# Fitting a helical minibinder to a strand-rich enzyme surface

How do you cover a surface that is greasy in some places and charged in others? That is the problem posed by this site on a PPOX class F420-dependent enzyme from Halobacteria. Its strands and loops display aliphatic and aromatic side chains beside acidic ones, and a binder has to match their shapes while paying for any polar group it takes out of water.

Our binder has 79 residues. All the structures and verdicts here come from computed predictions of the interface, not from measured affinities.

The target sequence: MTPEERAFLERARVAALATVDAEGRPHVVPICFAVLEPAARSARPEPANASGTGNGAPDDGTDGSRLVSAIDEKPKSTADLQRVRNVQANPRVTVLVDRYREDWSRLAWLQGRGRARILESDASGHADAVSALEAKYDQYGHHELGDRPIVSIAIERTVSWGALTDE

The starting binder: MDEEVKALALAIRQMAKIYLGLLAGGFSDEALEKIQEEAKDLLREIYKEAKDKKNARILIEYLASLFEIDEEFLKEEFN

In silico complex, binder last:
């Protein structure tokens, strides 16, 4: 994921999350989300690529960038339950962030495709996801997310339209 | 008239969520194309209703891209 794509996602507040059930039936819901980057990696540990020779696969289909979203501890609707069931049955998901403005010179969108898993409160990475969501959304308040499952999405590829750097 | 363009844009953006779901579900090309053709009809309505055709072209390009409608269609329809 490029720095421009990352910044676009960090500024955006709502995404559409598409999941599928075991029969392939789609389910699309809005989500609040935060971007998580891998822990501080100063450089790749591969010394052969440190010189910038550019061999191998410079793509980062597994660059560790994740989108995280909280699920209500007590599902308020069938949609919350369906999302969890779908991810557990079929981890492939698609995310769309569309920046719609009435000033149409500022339109853009970003679509991410990847794999999701459900993090329960005791799972590795849950605390980091909660911290990122609480930092981004005032409505979550301290400790409100600690017991909620997290949908964690490893972004494998992206497509976009428009100038992602415009505000 | 600005309200009608806004309402059409909202409707098309909701259709784009359906399109996203069909892509994720691996639906047939025929199902995807049917939604694309309906989106094209609404894009023509935006162009018809818009007072500023040049500005509307930007909105139309954005909306079309959500459905993977290519730029050749846009060049042919909205010159």
């Amino acid at each position: 994921m490029t720095p421009e794509e990352r910044a676009f996602l960090e500024r955006a507040r709502v995404a559409a999350l598409a999941t599928v059930d075991a029969e392939g039936r789609p389910h699309v819901v809005p989500i609040c989300f935060a971007v998580l980057e891998p822990a501080a990696r100063s450089a790749r540990p591969e010394p052969a690529n440190a010189s910038g020779t550019g061999n191998g696969a410079p793509d980062d289909g597994t660059d560790g960038s994740r989108l995280v979203s909280a699920i209500d501890e007590k599902p308020k609707s069938t949609a919350d339950l369906q999302r969890v069931r779908n991810v557990q049955a079929n981890p492939r998901v698609t995310v769309l962030v569309d920046r719609y403005r009435e000033d149409w010179s500022r339109l853009a969108w970003l679509q991410g495709r990847g794999r999701a898993r459900i993090l329960e409160s005791d799972a590795s990475g849950h605390a980091d996801a909660v911290s990122a969501l609480e930092a981004k959304y005032d409505q979550y308040g301290h400790h409100e997310l600690g017991d909620r499952p997290i949908v964690s999405i490893a972004i494998e590829r992206t497509v976009s339209w428009g100038a992602l750097t415009d505000e | 008239m600005d309200e009608e363009v806004k309402a059409l844009a909202l409707a098309i953006r909701q259709m784009a969520k359906i399109y996203l779901g069909l892509l994720a579900g691996g639906f047939s090309d025929e199902a995807l194309e049917k939604i694309q053709e309906e989106a094209k009809d609404l894009l023509r309505e935006i162009y018809k209703e818009a007072k500023d055709k040049k500005n509307a072209r930007i909105l139309i390009e954005y909306l079309a891209s959500l459905f993977e409608i290519d730029e050749e269609f846009l060049k042919e329809e909205f010159n």

Every swap is in the binder, and each mutant is built on and compared with the best design so far, the incumbent.

## 1. Lys17Phe

We begin in helix 1, where Lys17 rests against the target's Ala16. With phenylalanine here, predicted affinity falls.

The ring keeps Ala16 and reaches the target's Leu96, while binder Leu10 picks up the target's Tyr100. Added contact, then, is no guarantee. Perhaps a flexible, positive side chain is better suited to the neighborhood of the target's Asp98.

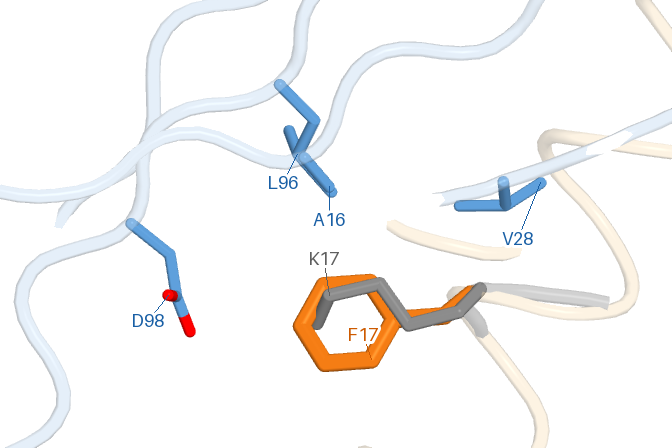
Lys17Phe near Ala16, Leu96 and Asp98, with the old side chain gray, the new one orange and target residues blue. The close-ups each come from a single predicted structure, whose polar contacts are dashed; the discussion ignores those that don't recur across predictions.

## 2. Leu59Tyr

Over in helix 3, Leu59 leans on the target's loop residue Trp104. The tyrosine mutant ranks far worse.

The prediction no longer settles on a reliable arrangement, so we cannot read new contacts. One possibility is that the large, rigid phenol does not fit leucine's space.

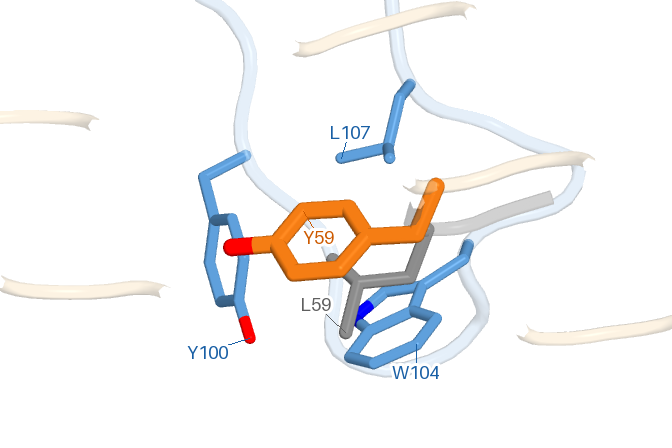
Leu59Tyr with the target's Tyr100, Trp104 and Leu107.

## 3. Lys17Tyr

Now tyrosine replaces the lysine that touches the target's Ala16. Computed binding goes down.

Tyr17 contacts Ala16 and Leu96 and hydrogen-bonds to Asp98, while binder Tyr62 loses the target's Ala108. Both rings have fared worse than lysine, suggesting that a hydrogen bond cannot make up for lost charge or flexibility.

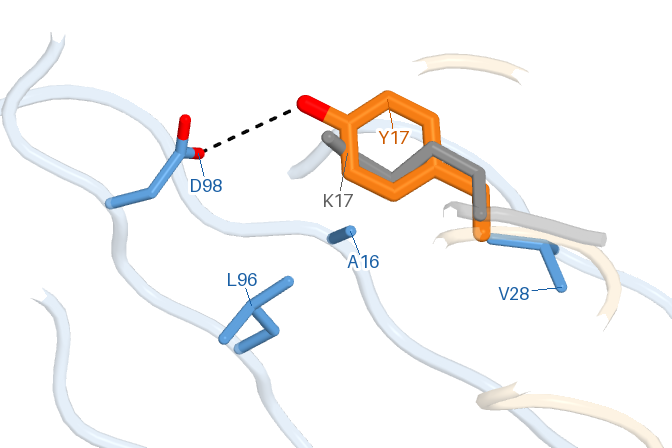
Lys17Tyr among the target's Ala16, Val28, Leu96 and Asp98.

## 4. Leu59Phe

What about a ring without the hydroxyl in place of Leu59, against the target's Trp104? This swap is predicted to be deleterious.

Phe59 spans the target's Tyr100, Trp104 and Leu107. Elsewhere, binder Lys17 loses Ala16, and binder Tyr62 gives up Ala108 while pressing closer to Asp98. Bulk here may nudge the whole binder out of position.

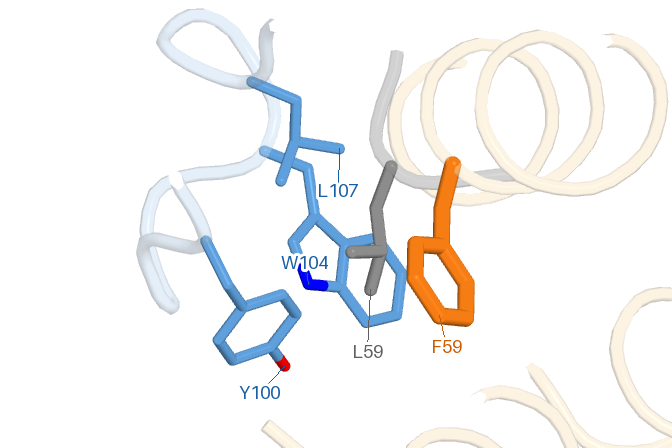
Leu59Phe beside the target's Tyr100, Trp104 and Leu107.

## 5. Lys6Ile

Early in helix 1, Lys6 lies against the target's Glu102 and forms a salt bridge with it. Isoleucine leaves predicted affinity essentially unchanged.

Ile6 only grazes the target's Tyr100 and Glu102; binder Leu10 gains Tyr100, and binder Tyr62 loses Ala108. The salt bridge seems dispensable, as water-exposed ones often are. The incumbent keeps its lysine.

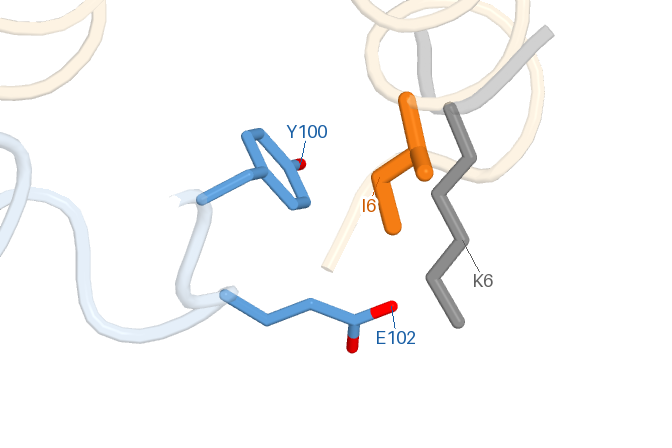
Lys6Ile next to the target's Tyr100 and Glu102.

## 6. Leu22Gln and Tyr62Phe

Leu22, in helix 1, just brushes the target's Pro26. Tyr62, in helix 3, hydrogen-bonds to the target's Asp98 and sits against Leu107, Ala108, Trp109 and Trp161. The double mutant ranks better and becomes the incumbent.

Gln22 remains marginal, and Phe62 keeps all four nonpolar partners without the hydrogen bond. Perhaps the hydroxyl never repaid the cost of leaving water, but the swaps arrive together, so we cannot credit either alone.

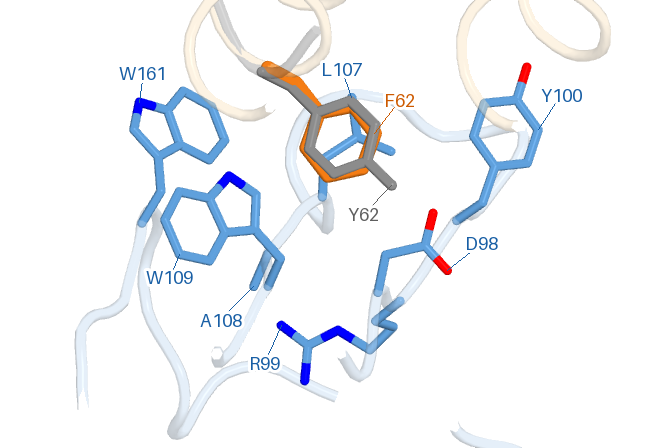
Tyr62Phe with the target's Asp98, Leu107, Ala108, Trp109 and Trp161.

## 7. Leu66Met

One helical turn along, Leu66 bridges the target's Leu96 and Trp109. Methionine sends computed binding down.

Met66 holds Trp109 but lets go of Leu96. Leucine's branched tip probably fills this junction better than a slender, flexible chain.

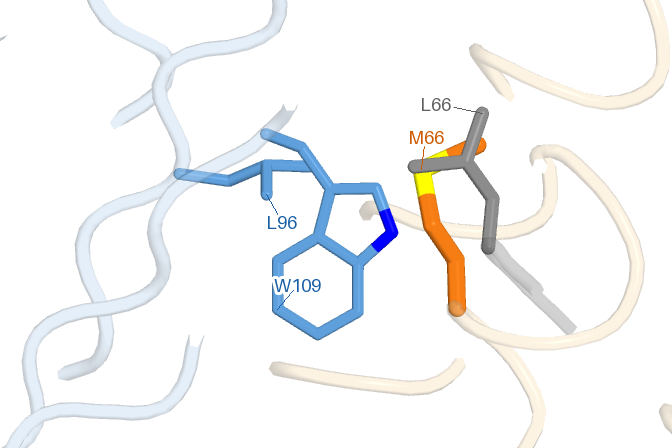
Leu66Met facing the target's Leu96 and Trp109.

## 8. Leu66Phe

This time phenylalanine replaces the leucine between the target's Leu96 and Trp109. The mutant ranks worse.

Both partners are retained, and the ring extends to Asp98. Crowding a carboxylate with hydrocarbon may be costly. Taken with methionine, this suggests that shape matters here as well as hydrophobicity.

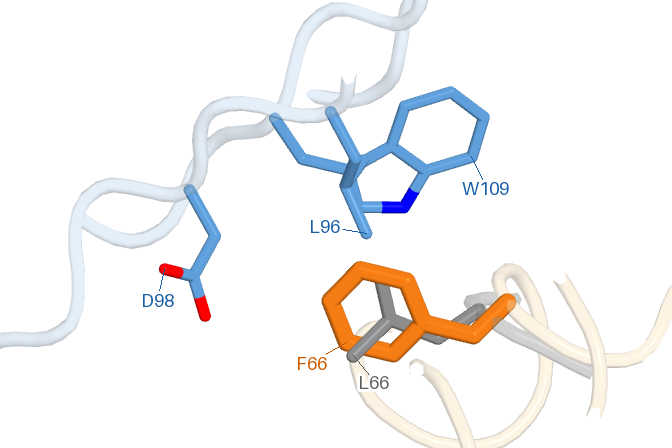
Leu66Phe with the target's Leu96, Asp98 and Trp109.

## 9. Phe27Tyr

In the loop after helix 1, Phe27 lies against the target's Pro26. Adding a hydroxyl is predicted to be beneficial, and we carry Tyr27 forward.

The ring still meets Pro26, a familiar pairing of aromatic face and proline. No new contact explains the gain, though tyrosine may be more comfortable if this spot is partly exposed to water.

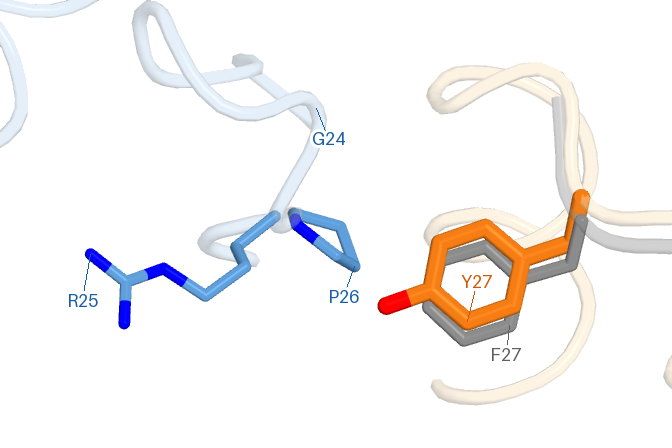
Phe27Tyr beside the target's Gly24, Arg25 and Pro26.

## 10. Leu66Met with Tyr27 in place

Methionine again replaces Leu66, the bridge between the target's Leu96 and Trp109, now in the updated incumbent. Predicted affinity falls.

As before, Trp109 is kept and Leu96 is lost. The repetition supports the idea that this position needs to reach both.

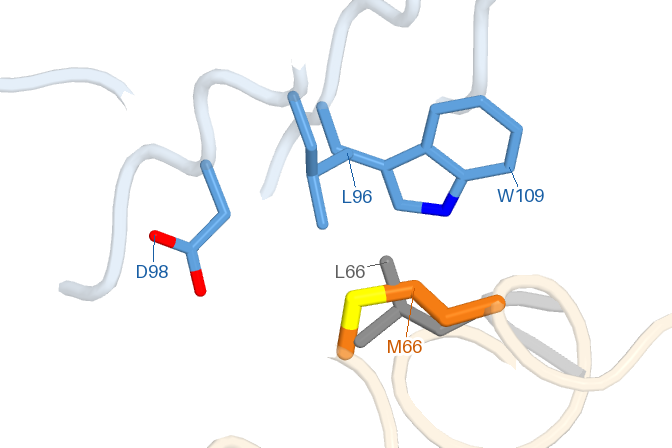
Leu66Met near the target's Leu96, Asp98 and Trp109.

## 11. Ala24Leu

Near the end of helix 1, Ala24 makes only glancing contact with the target's Ala18, Val20 and Thr94. With leucine, computed binding goes up sharply, and we have a new incumbent.

Leu24 nestles against the target's Ala18, Thr19, Val20, Arg92 and Val93, and a backbone hydrogen bond to Arg92 appears. Alanine apparently left a hollow on these strands unfilled, and leucine has the reach to bury it.

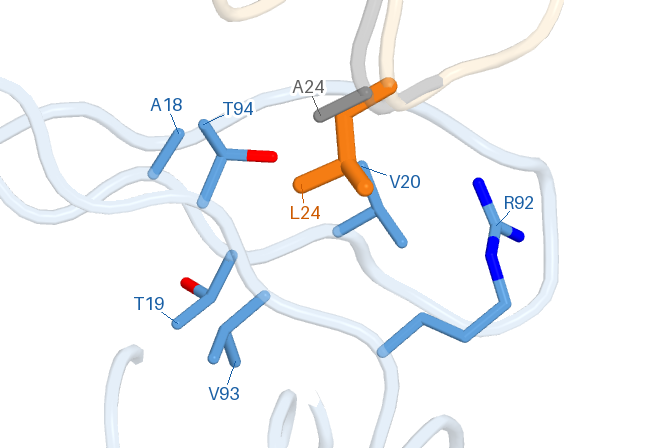
Ala24Leu against the target's Ala18, Thr19, Val20, Arg92, Val93 and Thr94.

## 12. Leu24Val and Phe62Tyr

Valine replaces Leu24 in that hollow, and tyrosine returns in place of Phe62, against the target's Leu107, Ala108, Trp109 and Trp161. Together they rank far worse.

Val24 reaches only Ala18 and Val20, and the bond to Arg92 is gone. Tyr62 regains its bond to Asp98, while binder Ala9 and Leu59 lose contacts they had acquired with the target's Tyr100 and Leu107, respectively. The underfilled hollow is a plausible cause, but the hydroxyl may share the blame.

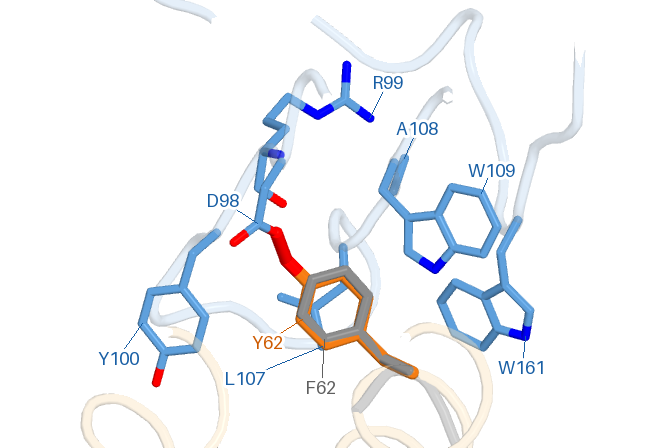
Phe62Tyr with the target's Asp98, Leu107, Ala108, Trp109 and Trp161.

## 13. Ala56Val and Glu61Phe

These helix 3 residues sit at the margin, Ala56 skimming the target's Trp104 and Glu61 skimming Trp161. Swapping both is predicted to be neutral, so the incumbent stays.

Val56 makes firmer contact with Trp104, but Phe61 still hardly reaches Trp161. Extra hydrophobic bulk at the rim seems to buy little.

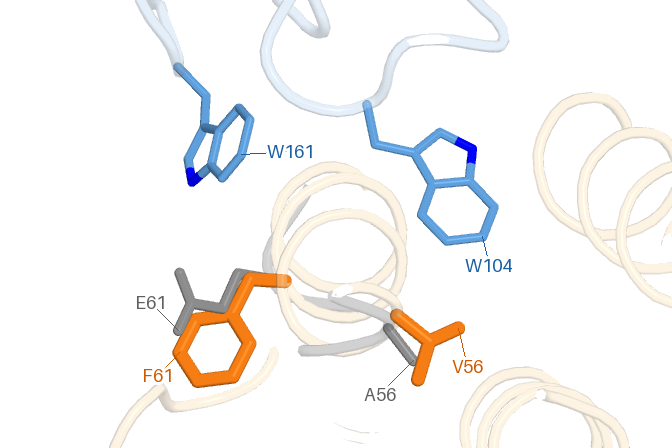
Ala56Val and Glu61Phe by the target's Trp104 and Trp161.

## 14. Ser65Gly

Ser65, in helix 3, hydrogen-bonds to the target's Trp109 and touches both it and Trp161. With glycine, computed binding holds steady, and the incumbent stands.

Gly65 scarcely meets Trp109, but binder Phe62 gains a backbone hydrogen bond to it, and binder Glu61 settles against Trp161. Binder Ala9 loses the target's Tyr100. The neighbors may be compensating for the missing side chain.

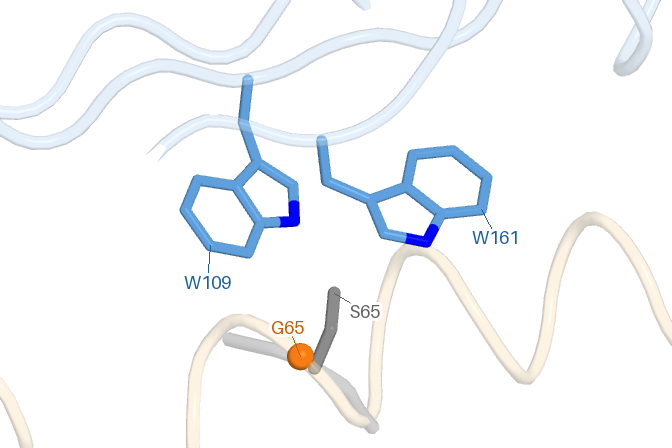
Ser65Gly beside the target's Trp109 and Trp161.

## 15. Tyr27Ala and Phe62Ile

Here two rings are replaced: Tyr27, on the target's Pro26, and Phe62, on its Leu107, Ala108, Trp109 and Trp161. Predicted affinity falls steeply.

Ala27 has no lasting contact, and Ile62 keeps only Leu107 and Trp161. Binder Ala9 also loses the target's Tyr100, and binder Leu59 its Leu107. Broad aromatic faces probably matter, although we cannot divide the loss between the two sites.

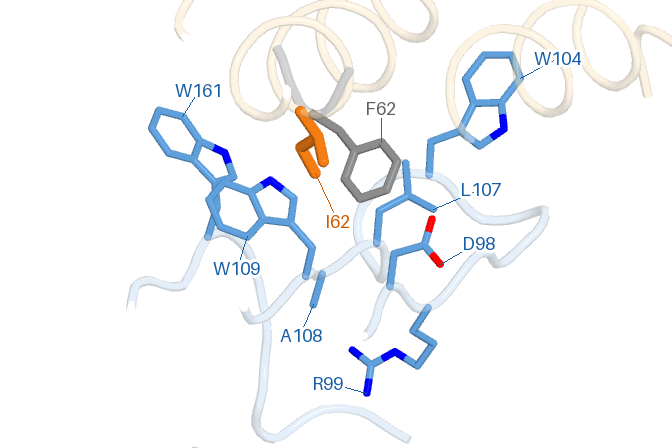
Phe62Ile with the target's Leu107, Ala108, Trp109 and Trp161.

## 16. Glu61Arg

This swap reverses the charge of Glu61, which lightly touches the target's Trp161. The mutant ranks about level with the incumbent and is not adopted.

Arg61 stays just as peripheral, and binder Leu24 loses its backbone bond to the target's Arg92. Neither charge at 61 nor that bond looks decisive.

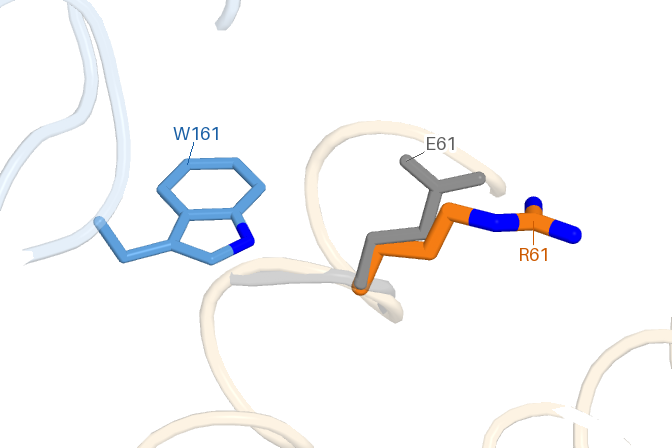
Glu61Arg next to the target's Trp161.

## What this target asks of a binder

The best design is mutant 11, which carries Leu22Gln, Ala24Leu, Phe27Tyr and Tyr62Phe. It ranks far better than the start, and its interface is predicted with confidence.

Its sequence: MDEEVKALALAIRQMAKIYLGQLLGGYSDEALEKIQEEAKDLLREIYKEAKDKKNARILIEFLASLFEIDEEFLKEEFN

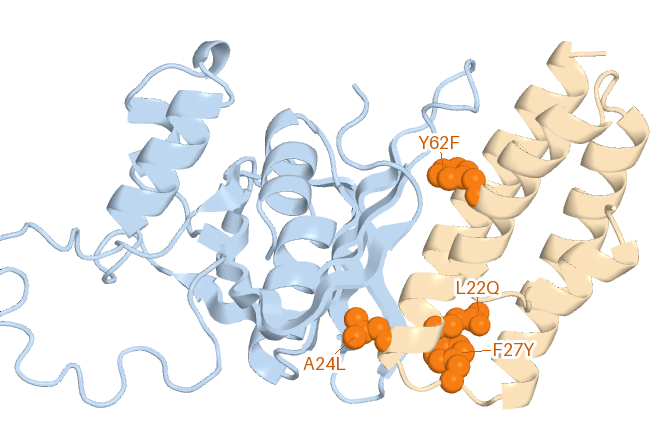
The final complex, with the target pale blue, the binder pale orange and side chains that differ from the start as orange spheres.

The predictions favor well-fitted nonpolar side chains on both contacting helices. In helix 1, they call for leucine at 24, filling the hollow around the target's Ala18, Val20 and Val93, and lysine over an aromatic at 17. Binder Leu20, on the target's Ala18, Thr94, Leu96 and Gln111, and binder Arg13, salt-bridged to Asp98, also carry the modelled interface, though neither was varied. In the loop, tyrosine is preferred at 27, against the target's Pro26.

In helix 3, they favor leucine at 59 by the target's Trp104, and at 66 across its Leu96 and Trp109. Position 62 appears to want a ring, probably phenylalanine, though it was only changed alongside other swaps. Binder positions 6, 56, 61 and 65 look tolerant.

The predictions discourage rings at 17, 59 and 66, methionine at 66, and probably smaller side chains at 24, 27 and 62. They give little reason to chase individual hydrogen bonds or salt bridges. What they reward most is filling an empty hollow while leaving the snug contacts undisturbed.